Designing a minibinder for an archaeal N-acetyltransferase domain-containing protein

Target sequence: MVKDETSKGIGQKALKKLEEEAKKIGITILLADISSENISSIEFHKKNGFKECGRFHHIGKKKGKYFDVVWMEKEIM

Starting binder sequence: MIDTLILNNKKYFLEGLEEAENGYVIIEAITPEGKERRFLLPASKNVLKHLLEQLKAVEYEDPNDPREIAKQKVIKKLEEILSQ

Predicted structure:
């Protein structure tokens, strides 16, 4: 999946709310999947405590172009 | 072949997958040390299709291996979600 919905437009407030709700149901790690081409989203997640933890290589193809899906994680508990 | 899911650059044995609110899913897994981990991620169809493809590429030698059984359970759940 490569979509721009994880860009800076979501904002830190929404992410904080997600983290709070996730803790309530016992989530230990948040995962985000981001196109390797979506640099702004990757940087946004890094600024909010996420770090890259893996990639799906060449499995993401959108609009005829191959890309990696970058997995980013944040341990919240 | 690697018998672990490449989810976060660490070895995990999948135990389950369930739907959560607001289009998220929860993946349940265990570390090699036996620690439980619960991952929350978006349930976009593209993400779930990628996960399904990765799981189908993994095969444990023994079909009665608990890891193969858990993998098939997660595959079945993913297929149900994607068919909606």
């Amino acid at each position: 999946m490569v979509k721009d919905e994880t860009s800076k437009g979501i904002g830190q407030k929404a992410l904080k709310k997600l983290e709070e709700e996730a803790k309530k149901i016992g989530i230990t790690i948040l995962l985000a999947d981001i196109s390797s081409e979506n640099i702004s989203s990757i940087e946004f997640h890094k600024k909010n405590g996420f770090k890259e933890c893996g990639r799906f290589h060449h499995i993401g193809k959108k609009k005829g172009k191959y890309f990696d899906v970058v997995w980013m994680e944040k341990e919240i508990m | 072949m690697i018998d672990t899911l490449i989810l976060n650059n660490k070895k995990y044995f999948l135990e389950g997958l369930e739907e959560a609110e607001n289009g998220y899913v929860i993946i349940e897994a265990i570390t090699p040390e036996g620690k439980e981990r619960r991952f929350l991620l978006p349930a976009s169809k593209n993400v779930l299709k990628h996960l399904l493809e990765q799981l189908k590429a993994v095969e444990y030698e023994d079909p009665n291996d608990p890891r193969e059984i858990a993998k098939q359970k997660v595959i079945k759940k993913l297929e149900e979600i994607l068919s909606q």

All structures and binding changes described here are computer predictions, not laboratory measurements.

1. What does Leu41Met, in the binder's third strand, do to the starting design? Result: The variant ranks higher and becomes the parent sequence. Like leucine, methionine packs against target Leu31 and Trp71, but the pose shifts, adding contacts from binder Ile2 to target Phe56 and Trp71 and from binder Pro42 to target Asp33. The more flexible side chain may allow this adjustment.

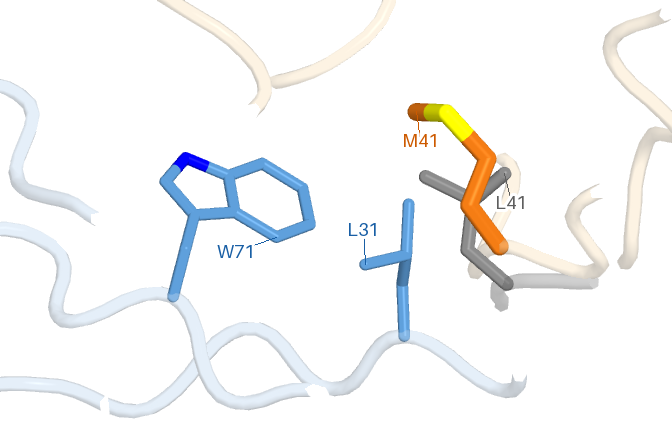
Leu41Met beside target Leu31 and Trp71, with the old side chain gray, the new one orange and target residues blue. These views use one predicted model apiece and draw its polar contacts as dashes; the text follows the consensus of the predictions, so the two can differ.

2. How does the binder loop mutation Ser44Thr fare? Result: The ranking is about the same, and the parent stays. Serine only grazes target Asp33, whereas threonine hydrogen-bonds to it. The pose shifts and the contacts gained in variant 1 disappear, perhaps offsetting the new bond.

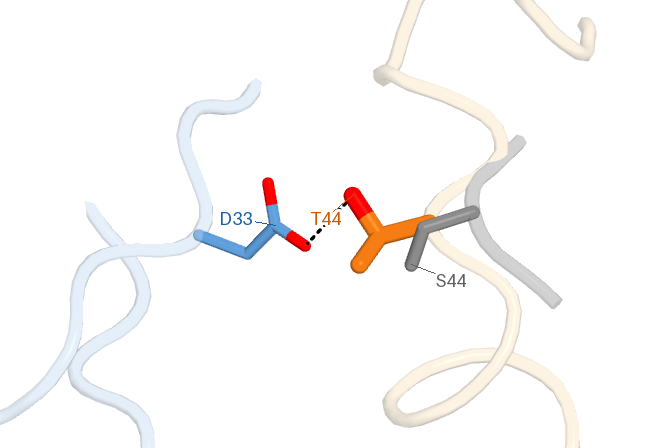
Ser44Thr with target Asp33.

3. What follows from Phe39Trp in the binder's third strand? Result: It is expected to reduce affinity sharply and is dropped. Phenylalanine rests on target Ile29 and Leu31, but tryptophan yields no reliable pose. The larger ring may not fit against this target strand.

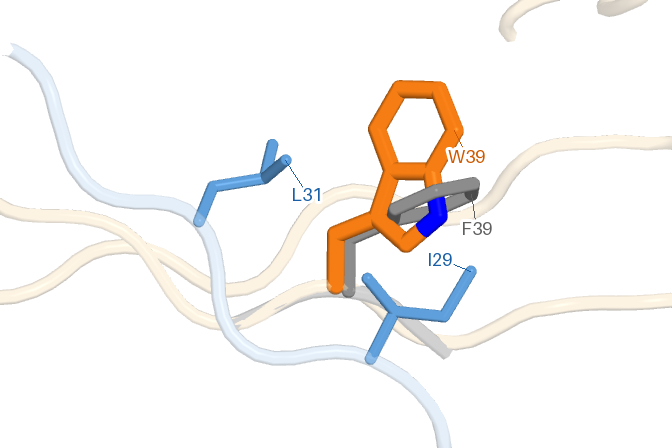
Phe39Trp with target Ile29 and Leu31.

4. What happens with Ile2Glu near the binder's N-terminus and Ile26Leu in its second strand? Result: The pair ranks lower and is discarded. The pose shifts, and Glu2 loses isoleucine's contacts with target Leu31, Phe56 and Trp71, while binder Leu26 still meets target Ile27. A charge plausibly suits that hydrophobic patch poorly, but either mutation could be responsible.

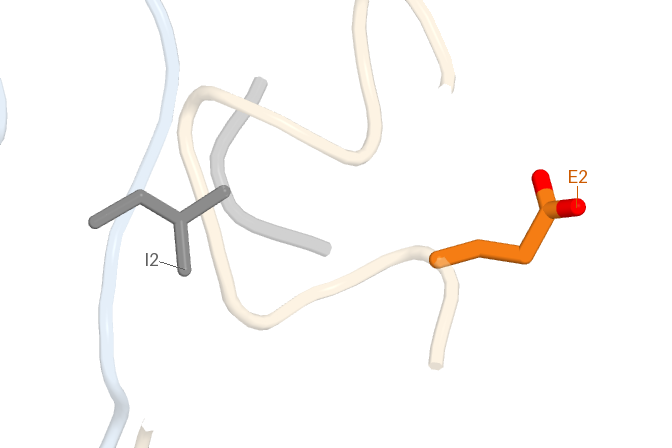
Ile2Glu, with the old binder overlaid on the new pose and no target residue near enough to draw.

5. How does Ile2Tyr combined with the third-strand mutation Arg38Ile compare? Result: It is inferior by the score, so the parent stands. Binder Tyr2 makes no lasting contact. Binder Ile38 keeps its backbone bonds to target Thr28 and Ile29 but loses arginine's hydrogen bond to the Ile25 backbone and its packing on Gly26. Either loss might matter.

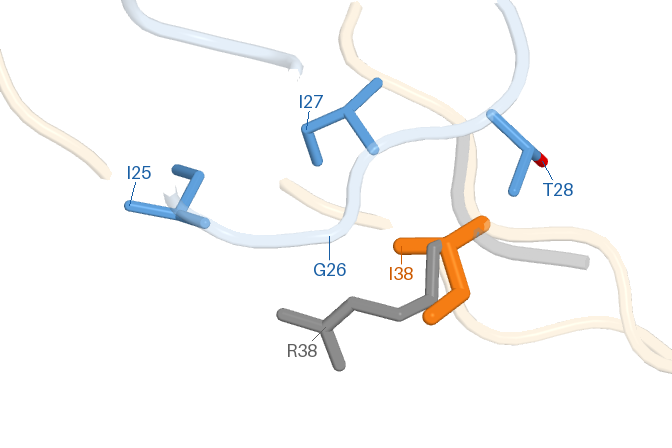
Arg38Ile with target Ile25, Gly26, Ile27 and Thr28.

6. What is the effect of Ser44Glu in the binder loop? Result: Predicted binding is essentially unchanged, and the mutation is not kept. Glutamate brings a negative charge close to target Asp33, yet the expected repulsion carries no evident penalty. The contacts do not explain this tolerance.

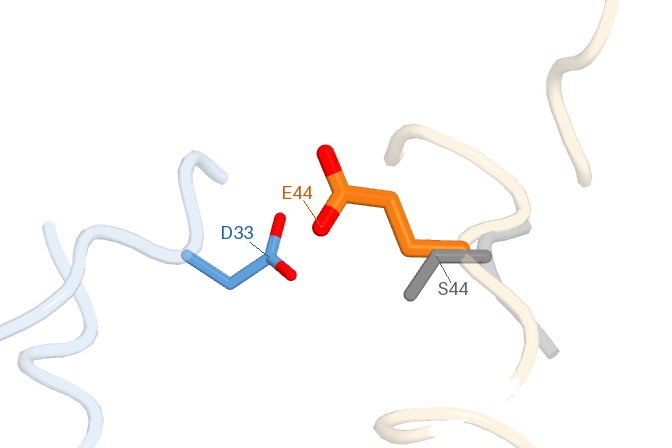
Ser44Glu with target Asp33.

7. What do Arg38Glu and Leu40Ala do together in the binder's third strand? Result: They are predicted to impair binding severely and are dropped. In the parent, both positions pair with the target's backbone, and Leu40 packs against target Ile27 and Leu30. The variant has no dependable pose, and the charge reversal cannot be separated from the lost bulk.

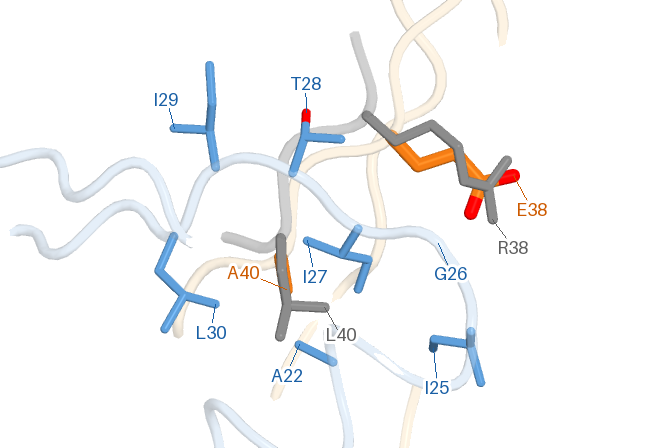
Arg38Glu and Leu40Ala with target Ala22 and Ile25 through Leu30.

8. How does Leu5Pro, in the binder's N-terminal loop, fare? Result: It is expected to enhance affinity and joins the parent sequence. Leucine has no steady contact, while proline lightly touches target Cys53 and Gly54. Binder Pro42 gains target Leu31, though binder Ile2 leaves target Phe56 and Trp71. These contacts explain little, but proline may usefully stiffen the loop.

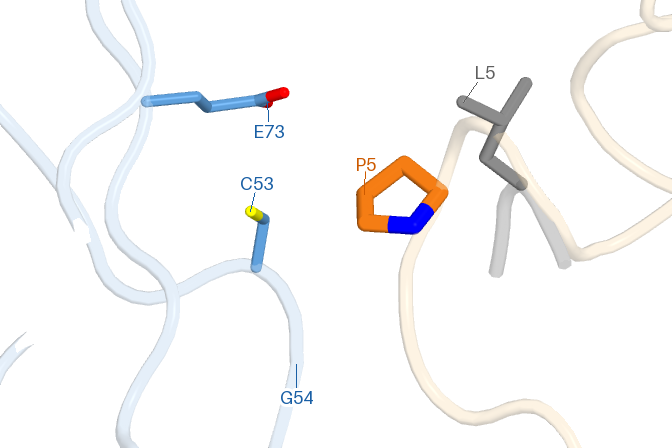
Leu5Pro with target Cys53, Gly54 and Glu73, the old binder overlaid on the new pose.

9. What comes of pairing Arg38Gln and Pro42Trp in the binder's third strand? Result: The variant ranks lower and is set aside. Glutamine keeps the backbone pairing but loses target Ile25 and Gly26. Proline packs against target Leu31 and Asp33, which tryptophan merely brushes despite its size. Either mutation could account for the decline.

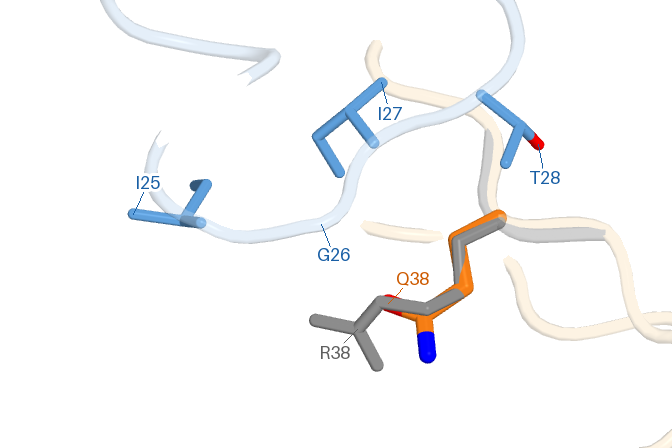
Arg38Gln with target Ile25, Gly26, Ile27 and Thr28.

10. What does Ala20Leu do in the binder's first strand? Result: It is expected to hurt and is not adopted. Alanine has no stable contact, and leucine only skims target Ile25, while binder Pro42 loses target Leu31. The added bulk may disturb how the binder sits.

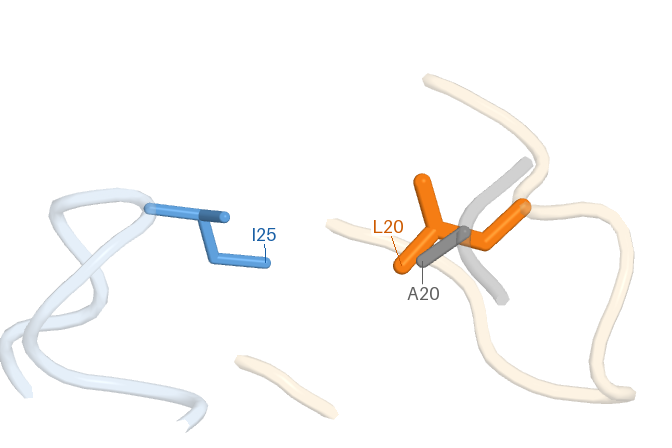
Ala20Leu with target Ile25.

11. How do the strand mutation Leu40Ser and the helix mutation His50Arg compare with the parent? Result: The pair is far inferior by the score and is discarded. Binder Ser40 keeps its backbone bonds but loses target Leu30. Binder Arg50 retains target Phe56 but loses Ile59. Both give up packing, so this variant alone cannot assign the cause.

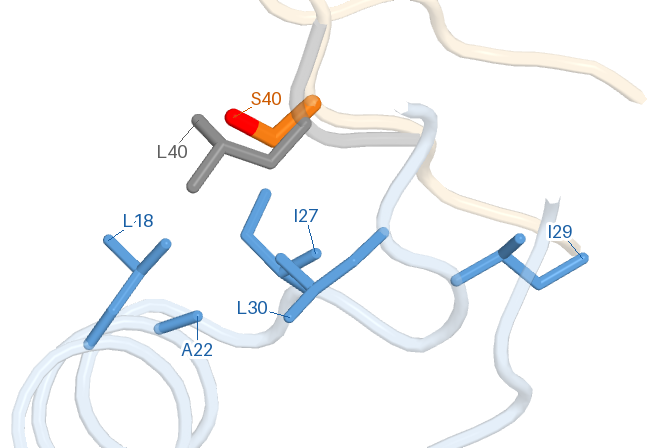
Leu40Ser with target Leu18, Ala22, Ile27, Ile29 and Leu30.

12. What happens with Arg38Lys in the binder's third strand? Result: The variant ranks about level with the parent, which is retained. Lysine preserves the positive charge, backbone pairing and packing on target Gly26 and Ile27. The hydrogen bond to target Ile25 is lost and therefore appears dispensable.

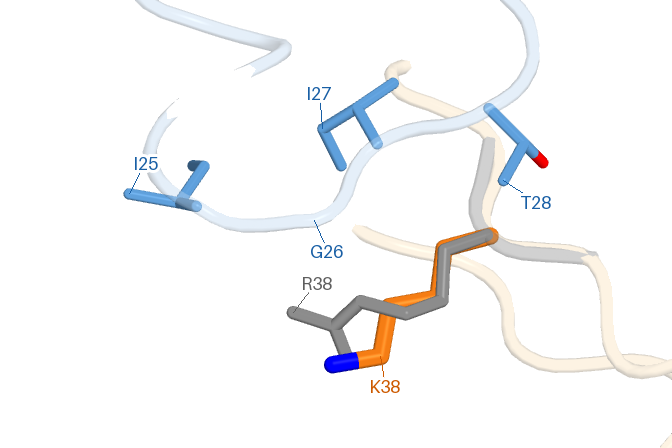
Arg38Lys with target Ile25, Gly26, Ile27 and Thr28.

13. What about Arg38Gln with Leu51Val in the binder's helix? Result: Predicted affinity holds roughly steady, and neither mutation is kept. Glutamine again loses target Ile25 and Gly26, while valine packs against target Phe56, which leucine hardly reaches. This points toward Pro42Trp as the problem in variant 9, unless valine compensates for glutamine here.

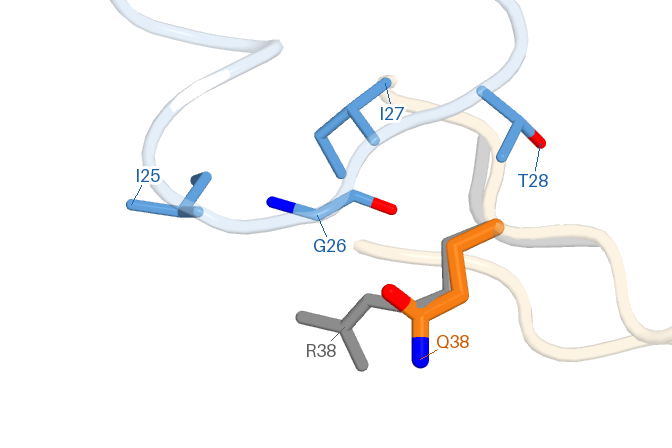
Arg38Gln beside target Ile25, Gly26, Ile27 and Thr28.

14. How does the binder fare with Leu40Ser alone? Result: It ranks far lower, and the parent stays. The backbone bonds to target Ile29 and Leu31 survive, as does contact with Ile27, but the small polar side chain no longer reaches Leu30. Leucine's hydrophobic bulk therefore seems central, and its loss could by itself explain variant 11.

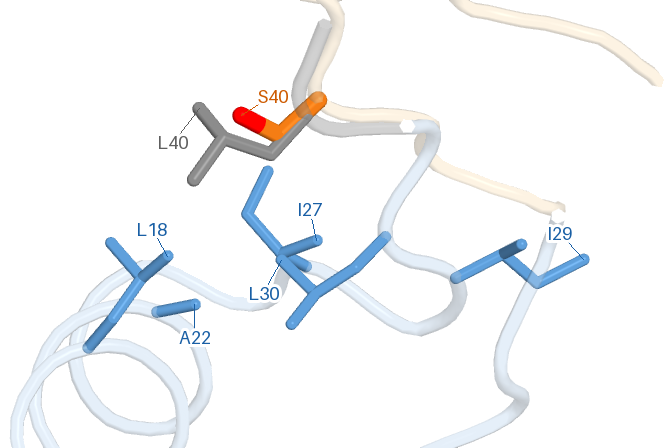
Leu40Ser beside target Leu18, Ala22, Ile27, Ile29 and Leu30.

15. What is the effect of Pro42Thr in the binder's third strand? Result: It is predicted to impair binding and is dropped. Threonine trades proline's packing on target Leu31 and Asp33 for a hydrogen bond to Asp33. Taken with variant 9, this suggests that proline's compact, rigid ring suits the position.

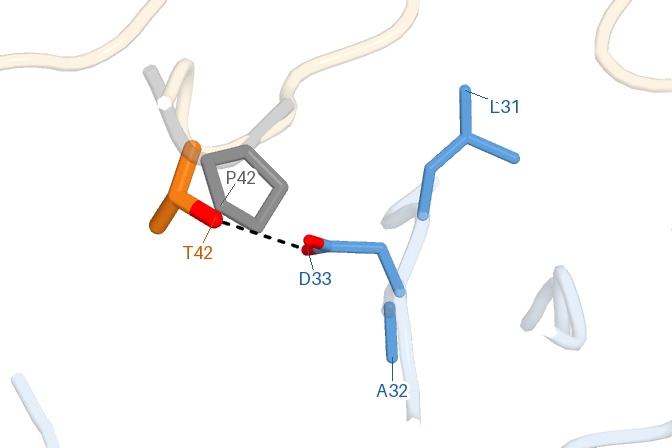
Pro42Thr with target Leu31, Ala32 and Asp33.

16. What do Val47Ser and Glu53Leu do in the binder's helix? Result: The pair is superior by the score and is carried forward. Serine exchanges valine's packing on target Trp71 for a hydrogen bond to Asp33. Leucine packs against target Ile59, where glutamate has no steady contact. As the pose shifts, binder His50 also bonds to Asp33 and binder Pro5 reaches Trp71, while binder Pro42 leaves target Leu31 and Asp33. Both new side chains suit their partners chemically, but neither can be credited alone.

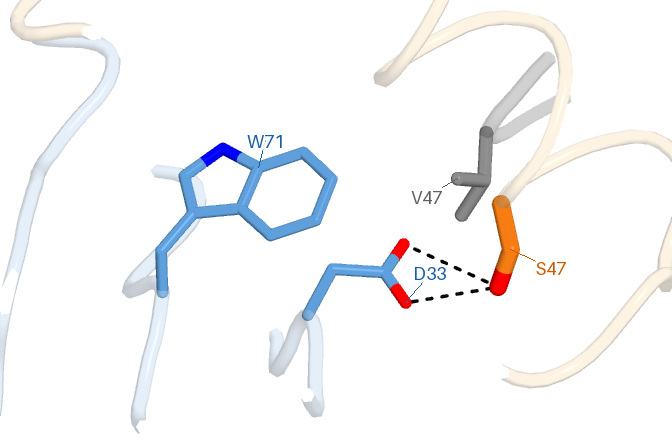
Val47Ser with target Asp33 and Trp71.

17. How do Met1Gln at the binder's N-terminus and Gln54Met in its helix fare? Result: Together they are expected to help, and both are kept. Binder Gln1 loses methionine's backbone bond and packing with target His57, only grazing it and Arg55. Binder Met54 packs against target Phe56 as glutamine does, perhaps offering the ring a more hydrophobic partner. Binder Pro5 gains target Leu31, and binder Tyr24 and Pro42 meet target Met1. The mutations' separate contributions are unknown.

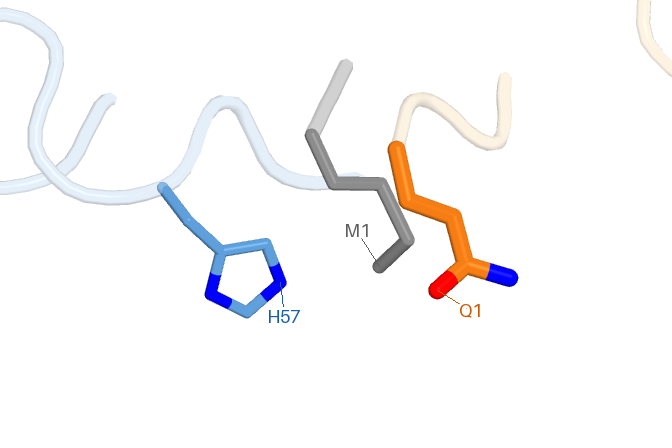
Met1Gln with target His57.

The best design carries Met1Gln, Leu5Pro, Leu41Met, Val47Ser, Glu53Leu and Gln54Met. It ranks far higher than the starting design, and its interface is predicted with confidence.

Final binder sequence: QIDTPILNNKKYFLEGLEEAENGYVIIEAITPEGKERRFLMPASKNSLKHLLLMLKAVEYEDPNDPREIAKQKVIKKLEEILSQ

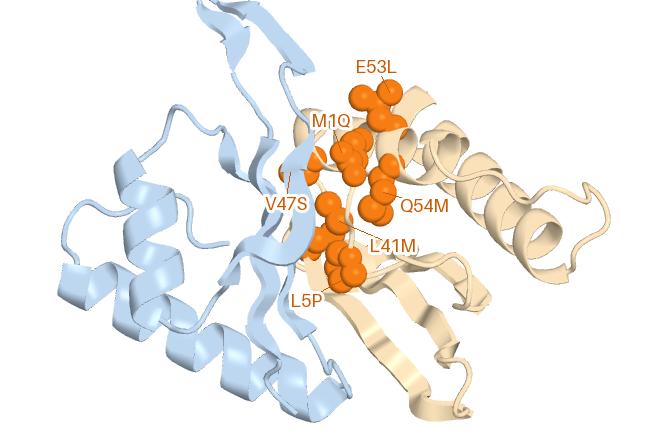
The final complex, with the target pale blue, the binder pale orange and side chains that differ from the start as orange spheres.

For this target, the predictions favor a binder strand whose positions 38 and 40 pair with the backbone of target Thr28, Ile29 and Leu31. Binder position 40 needs hydrophobic bulk, as leucine supplies against target Ile27 and Leu30. Phenylalanine is preferred at 39, methionine at 41 against target Leu31 and Trp71, and proline at 42 and in the loop at 5. Position 38 accepts arginine or lysine, while 44 tolerates serine, threonine or glutamate.

In the binder's helix, the favored arrangement has polar Ser47 and His50 bonding to target Asp33, with hydrophobic Leu53 and Met54 against target Ile59 and Phe56, though this evidence comes from paired mutations. The predictions argue most strongly against a small side chain at binder position 40 or tryptophan at 39, and also against leucine at 20 or threonine at 42. An added hydrogen bond to target Asp33 does not by itself ensure better predicted binding.